# Mutating a minibinder against a chorismate mutase domain-containing protein

Target, a chorismate mutase domain-containing protein from Bacilli: MLEEQYQKIDGIDQQLAALFEQRMAVVDEIAQIKFDNQIGLTNIQREKAVMDQRLAAVEEPKFEPYIVDLYQTMILIAKQYQVKKMKALKEQAEA

Starting binder: RSNADELRIMREIYQEALNQGYTYDEADEGFELFYDYIDDIPDDTSDDEVVDMILKALKELEANQ

Predicted complex (target, then binder):
């Protein structure tokens, strides 16, 4: 019944996962730079710009609330990763 | 705790710190305090109790500056 739809989602998810890994690789680089230069975790102007760019790119209005939720969550996941990495870097520097 | 549980708690810490008038930098300190204490917080502690503990620690940190 739903096999065709599941196959379509599986293909889409492969692309999403690859792009998300690329995004997290950049987040990892950003965390290193923030640690090295004593830059704070949150850049609110950047977070607002990211959200505004995604909202401007929405072509199907019914999906807009879900895209907002996705990007709010991805920004928070990136902060979670950065906090953990920067803590580990601090512990290494103090060892 | 799972990463998803931690993420949920981080979201609440951030929002509550901003609601109490902390700056973004101070709210970020709340995240750091959470990860500093996470191994000492029993897994059965409710989200609200964890958030209260971290906000209390944040308040004490601010008072010592």
């Amino acid at each position: 019944m739903l096999e065709e739809q599941y196959q379509k989602i599986d293909g889409i998810d492969q692309q999403l996962a690859a792009l998300f890994e690329q995004r997290m690789a950049v987040v990892d680089e950003i965390a290193q730079i923030k640690f090295d230069n004593q830059i704070g975790l949150t850049n609110i102007q950047r977070e607002k710009a990211v959200m505004d760019q995604r909202l401007a790119a929405v072509e199907e209005p019914k999906f807009e609330p879900y895209i907002v939720d996705l990007y709010q969550t991805m920004i928070l996941i990136a902060k979670q990763y950065q906090v953990k990495k920067m803590k580990a870097l601090k512990e290494q520097a103090e060892a | 705790r799972s990463n998803a549980d931690e993420l949920r708690i981080m979201r609440e810490i951030y929002q509550e710190a901003l609601n109490q008038g902390y700056t973004y930098d101070e709210a970020d300190e709340g995240f750091e305090l959470f990860y500093d204490y996470i191994d000492d917080i029993p897994d059965d502690t409710s989200d609200d109790e964890v958030v209260d503990m971290i906000l209390k620690a944040l308040k004490e940190l601010e008072a010592n500056q």

All structures and effects on binding were predicted by computer rather than measured.

1. The first design carried R11→W. In binder helix 1, R11 had hydrogen-bonded to target T73 and rested against target L76. With R11→W, the binder was predicted to bind about as tightly, so the starting sequence remained the baseline. The tryptophan kept the L76 contact but not the hydrogen bond, which suggested that this bond contributed little.

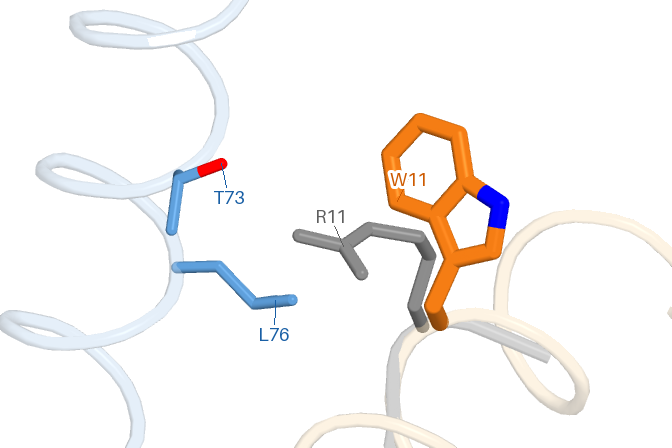
R11→W, with the old side chain in gray, the new one in orange, and target T73 and L76 in blue. Dashes in these pictures mark polar contacts in a single prediction; only those that persist from model to model count as bonds in the text.

2. Y24→F removed the hydroxyl from a helix 2 tyrosine that lay against target T42 and I44. The mutation was expected to leave affinity essentially intact and was not kept. The phenylalanine touched only I44, so the hydroxyl and the T42 contact seemed dispensable here.

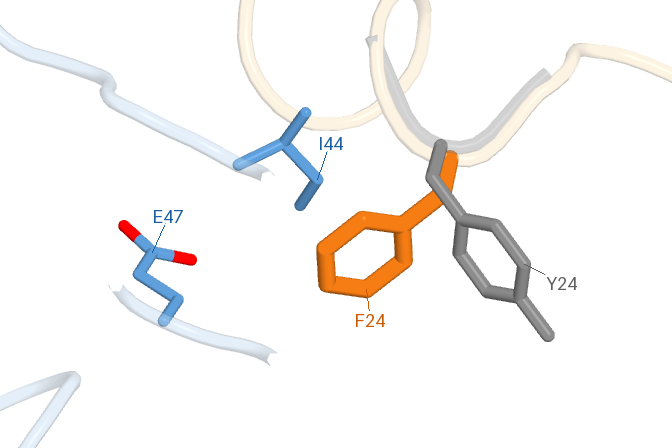
Y24→F near target I44 and E47, with the old binder laid onto the new pose.

3. E6→A + F31→W + Y35→I altered both helices. E6 had hydrogen-bonded to target Q80 and formed a salt bridge with target K84, while F31 touched target L41. Y35 had bonded to Q80 and leaned on target V83 and K84. Bearing these substitutions, the binder was predicted to bind less strongly, and the baseline stood. No reliable pose emerged, leaving the loss of polar bonds as only one possible cause.

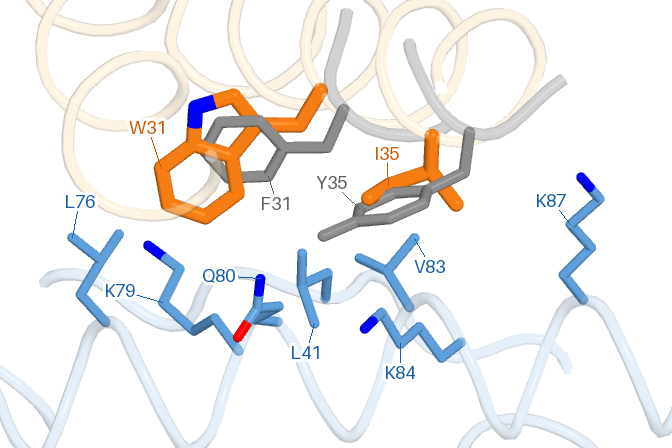
Y35→I and F31→W among target L41, Q80, V83 and K84.

4. N3→L replaced a helix 1 asparagine that hydrogen-bonded to target K84 and made a backbone hydrogen bond with target Q80. Under N3→L, computed affinity held roughly steady, and the baseline was unchanged. Leucine cannot hydrogen-bond through its side chain, so the K84 bond appeared optional, although the pose was too uncertain to reveal new contacts.

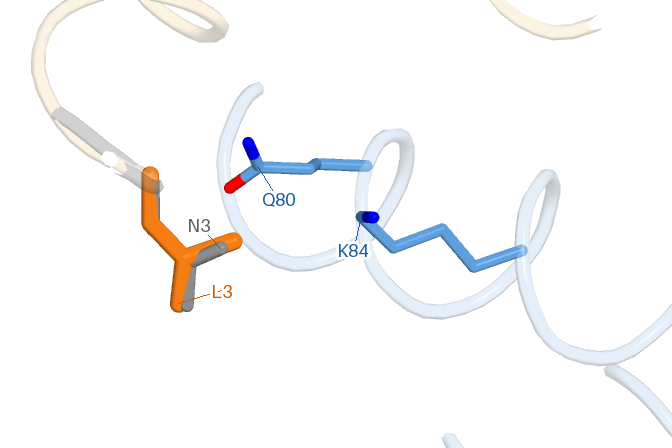
N3→L beside target Q80 and K84.

5. E6→A + L7→I changed the glutamate that bonded to target Q80 and K84, along with a leucine nestled against target L76, I77 and Q80. This binder was predicted to engage the target less tightly than the baseline did, and was dropped. Its contacts could not be assigned with confidence. Both weaker designs so far shared E6→A, which cast suspicion on that mutation without isolating it.

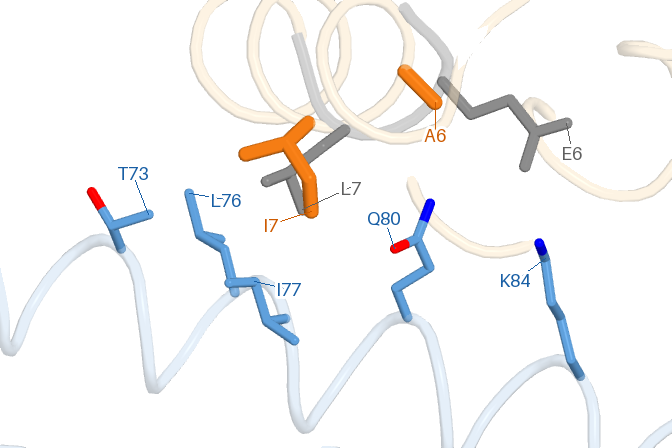
L7→I and E6→A facing target L76, I77, Q80 and K84.

6. The next design combined L7→W + Y14→M + D36→E. L7 had sat against target L76, I77 and Q80, whereas Y14 only grazed target T42 and K79, and D36 grazed target K87. By the model's reckoning, the variant was a weaker binder than the baseline, and it was set aside. There was no dependable pose. Tryptophan may have been too bulky for the leucine's place, but the other mutations could also have contributed.

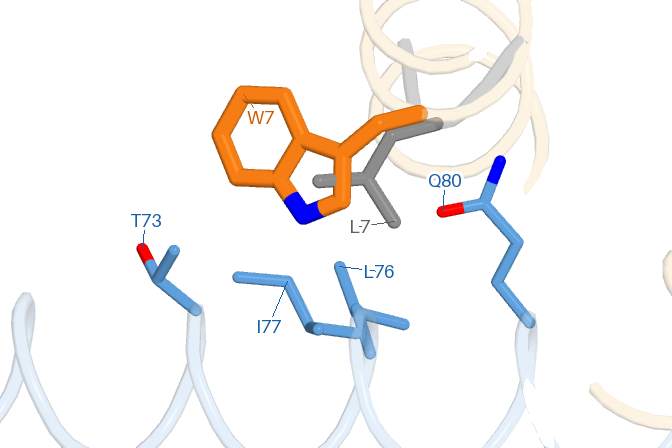
L7→W with target T73, L76, I77 and Q80.

7. E6→Y alone replaced the glutamate that hydrogen-bonded to target Q80 and paired with target K84. With E6→Y, the modelled binder appeared to bind less tightly, so E6 stayed. The tyrosine could not be placed reliably. Still, this single mutation showed that the position mattered, probably because a carboxylate can both accept a hydrogen bond from glutamine and offset a lysine's charge.

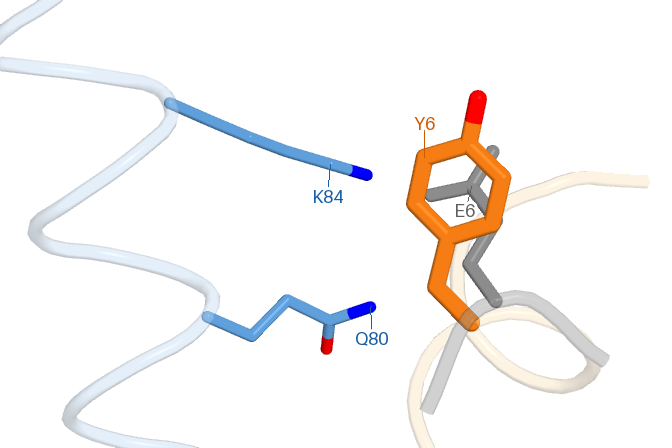
E6→Y next to target Q80 and K84.

8. Y24→E + D28→S + Y35→V reworked helix 2. Y24 had touched target T42 and I44, D28 had touched target L41 and hydrogen-bonded to T42, and Y35 had engaged target Q80, V83 and K84. The combination was expected to leave affinity about the same and was not adopted. E24 touched I44 and formed a salt bridge with target K48, S28 bonded to T42, and V35 met V83 while making a backbone hydrogen bond with target K87. Gains and losses may have cancelled.

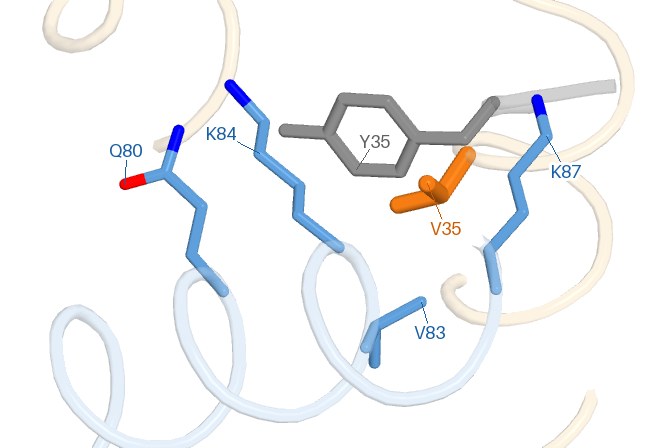
Y35→V among target Q80, V83, K84 and K87.

9. M10→D + R11→Q + D28→K changed the charge at each position. M10 had rested on target Q80, R11 had contacted target T73 and L76, and D28 had contacted target L41 and T42. Bearing these substitutions, the binder was predicted to bind less strongly and was discarded. Without a trustworthy pose, the cause stayed open. Aspartate may have been costly to bury in place of methionine, or the new lysine may have been repelled by the target's lysines.

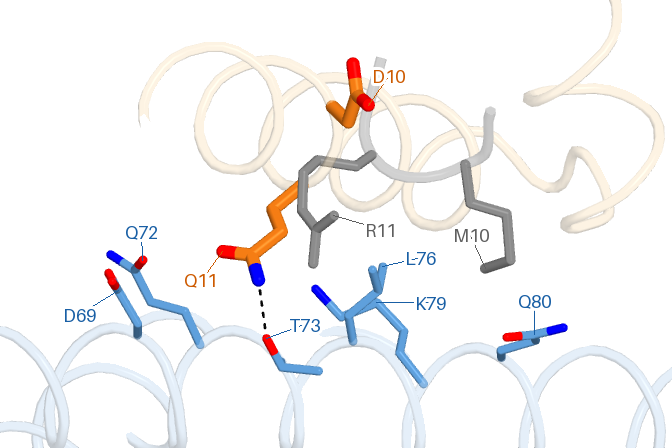
R11→Q and M10→D near target T73, L76, K79 and Q80.

10. F31→Q + E32→I + Y35→V returned to helix 2. F31 had touched target L41, E32 had no consistent partner, and Y35 had bonded to target Q80 while lying on target V83 and K84. Under these mutations, predicted affinity went up, and the design became the baseline. Q31 hydrogen-bonded to target K79, I32 packed against L41, K79 and V83, and V35 covered Q80, V83 and K84. Elsewhere, binder M10 and D28 gained packing, while binder N3 lost its backbone bond to Q80. Placing isoleucine on a largely nonpolar patch plausibly helped, though no mutation could be credited alone.

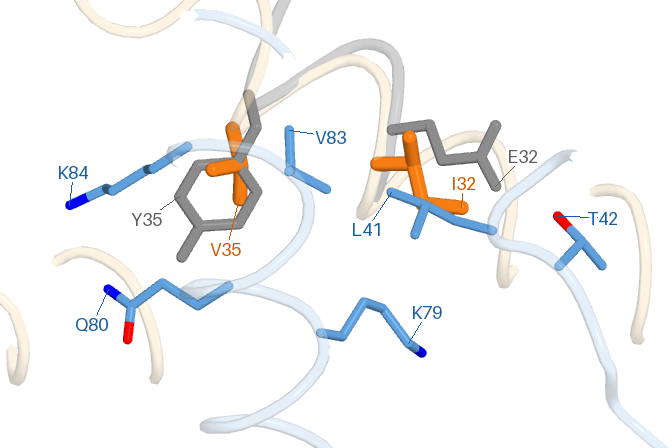
Y35→V and E32→I near target L41, K79, Q80, V83 and K84, with the old binder laid onto the new pose.

11. N3→Y + L7→W + I32→D followed. N3 had contacted target Q80 and K84, L7 had fitted against target L76, I77 and Q80, and I32 had covered target L41, K79 and V83. This binder was predicted to engage the target far less tightly than the baseline did, and was rejected. Its pose was unresolved. A carboxylate on the nonpolar patch and an oversized ring at position 7 were both plausible liabilities.

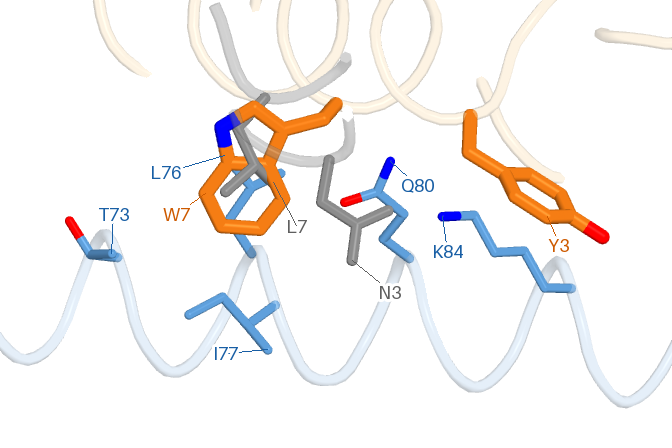
L7→W and N3→Y facing target L76, I77, Q80 and K84.

12. N3→L + D25→L replaced an asparagine that touched target Q80 and bonded to target K84, and an aspartate that only brushed target T42 and I44. By the model's reckoning, the variant was about as good a binder as the baseline, which stayed in place. L3 lay against Q80 and L25 against T42. As in design 4, the hydrogen bond from position 3 to K84 seemed expendable.

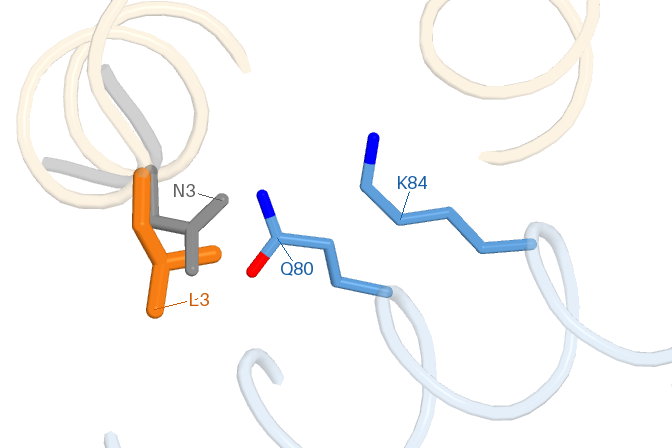
N3→L alongside target Q80 and K84.

13. I13→V shortened a helix 1 residue that had no lasting contact with the target. With I13→V, the binder was predicted to bind about as tightly, and the mutation was not retained. Valine likewise made no steady contact, which probably explained why losing a methyl group mattered so little.

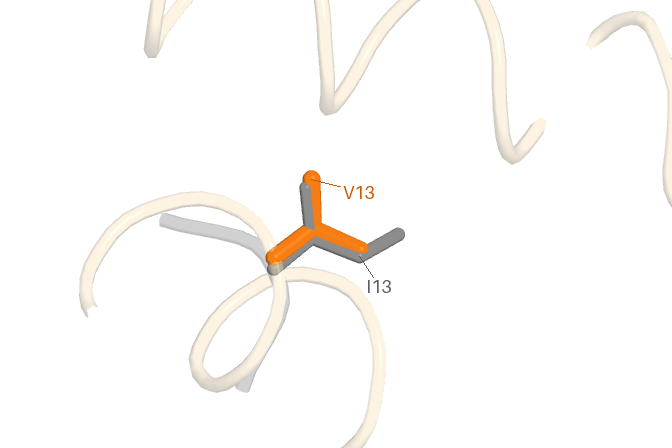
I13→V, with no target residue close enough to be drawn.

14. Y24→E + D44→S changed a tyrosine that by now only skimmed target I44, and a binder loop aspartate with no stable target contact. The pair was expected to raise affinity and became the baseline. E24 formed a salt bridge with target K48, while binder S44 remained unengaged. The bridge was the likelier cause, though it was not tested alone and had appeared in design 8 without a net gain.

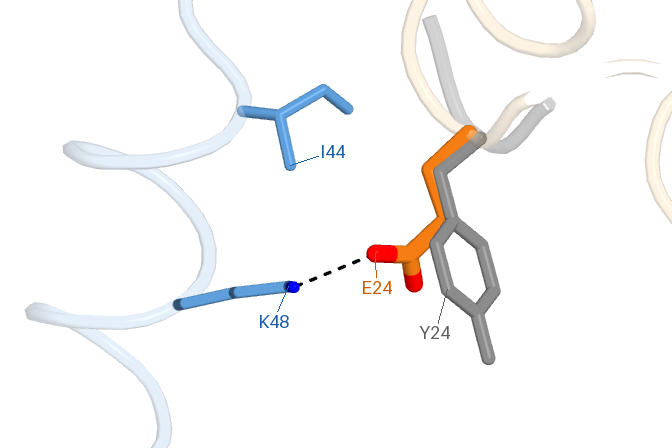
Y24→E beside target I44 and K48.

15. The next design carried L7→I + D25→S + D39→T. L7 had packed against target L76, I77 and Q80, D25 had scarcely reached target T42 and I44, and D39 had formed a salt bridge with target K87. Under these mutations, computed affinity held about steady, and none was kept. I7 preserved the leucine's contacts, S25 stayed peripheral, and T39 only grazed K87. That bridge seemed nonessential, and the tolerance of isoleucine pointed further toward E6→A as the problem in design 5.

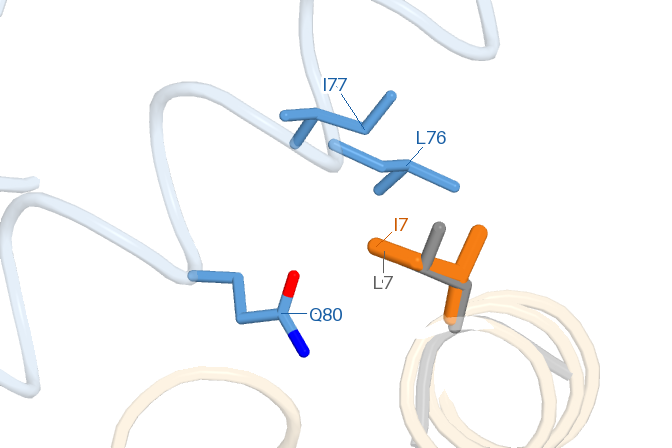
L7→I against target L76, I77 and Q80.

16. D28→S replaced an aspartate that hydrogen-bonded to target T42, touched target I44 and formed a salt bridge with target K79, while sitting near the negative charge of target E47. The binder bearing D28→S was predicted to engage the target more tightly than the baseline did, and took its place. Serine hydrogen-bonded to both T42 and K79, so it probably kept useful polar contacts while relieving repulsion from E47. Design 8 had included this mutation without a net gain, suggesting that the benefit depended on the surrounding residues.

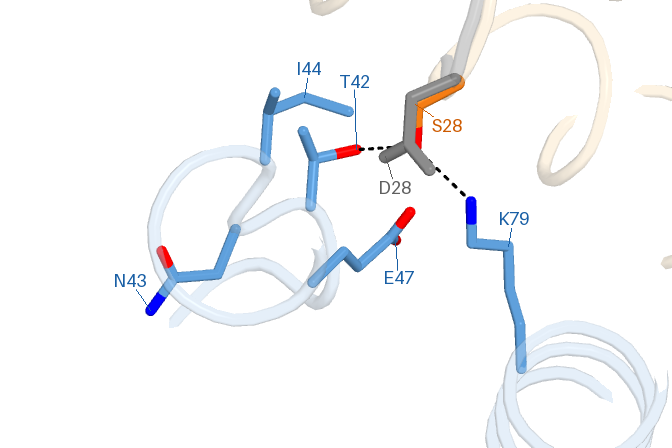
D28→S among target T42, I44, E47 and K79.

17. R11→I + D36→W changed the arginine that contacted target T73 and L76, and an aspartate that made a backbone hydrogen bond with target K87. By the model's reckoning, the variant bound about as well as the baseline, and it was not carried forward. I11 kept only the L76 contact. W36 retained the backbone bond and spread over target V83, M86, K87 and K90, but binder D39 lost its salt bridge to K87. The added packing either contributed little or was offset by the lost polar contacts.

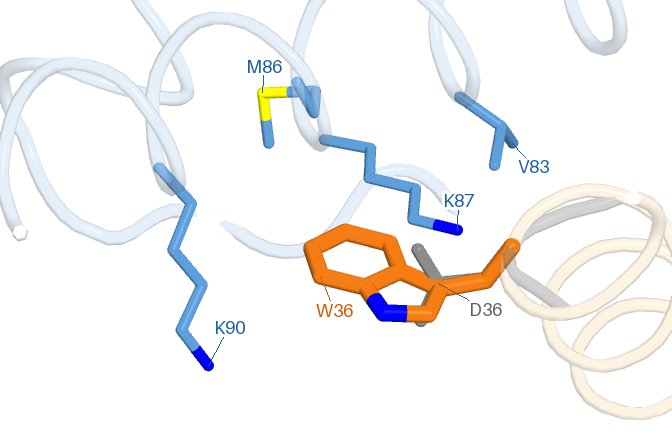
D36→W with target V83, M86, K87 and K90.

18. L7→F + E24→K replaced the leucine lying on target L76, I77 and Q80, and the glutamate that touched target I44 and paired with target K48. With these mutations, the binder was predicted to bind far less tightly, and the baseline stood. F7 kept the same partners, while K24 still touched I44 but lost the salt bridge. Binder N3 also shifted its contacts with Q80 and lost its bond to target K84. Repulsion between K24 and K48 was a likely cause, though the larger ring may also have disturbed helix 1.

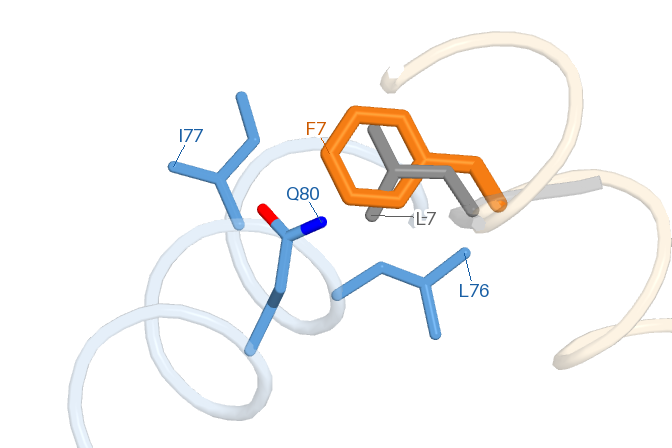
L7→F facing target L76, I77 and Q80.

Design 16 was the best overall, carrying Y24→E + D28→S + F31→Q + E32→I + Y35→V + D44→S. It was predicted to bind far better than the starting binder, and its interface was modelled with confidence.

Final binder: RSNADELRIMREIYQEALNQGYTEDEASEGQILFVDYIDDIPDSTSDDEVVDMILKALKELEANQ

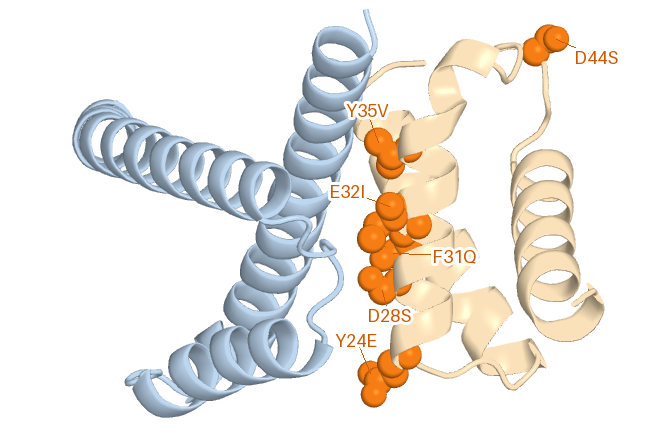
The whole final complex, with the target in pale blue, the binder in pale orange, and the side chains that differ from the start as orange spheres.

Against this target, the predictions favored aliphatic side chains on the nonpolar patches, flanked by acidic or polar partners for the target's lysines. On binder helix 1, they favored glutamate at position 6 for target Q80 and K84, and leucine or isoleucine at position 7 for target L76 and I77. Binder M10 added packing against target K79 and Q80.

On helix 2, they favored glutamate at position 24 opposite target K48, and a small, neutral serine at 28 that bonded to target T42 and K79. Glutamine at 31, isoleucine at 32 and valine at 35 were favored as a set, bonding to K79 and covering target L41 and V83. Binder positions 3, 11, 13, 25, 36 and 39 accepted some substitutions without a predicted gain.

The predictions argued against replacing E6 or leaving a negative charge at position 28, near target E47. On evidence from combined mutations only, they also disfavored aromatic rings at position 7, aspartate at 10 or 32, and lysine at 24 or 28.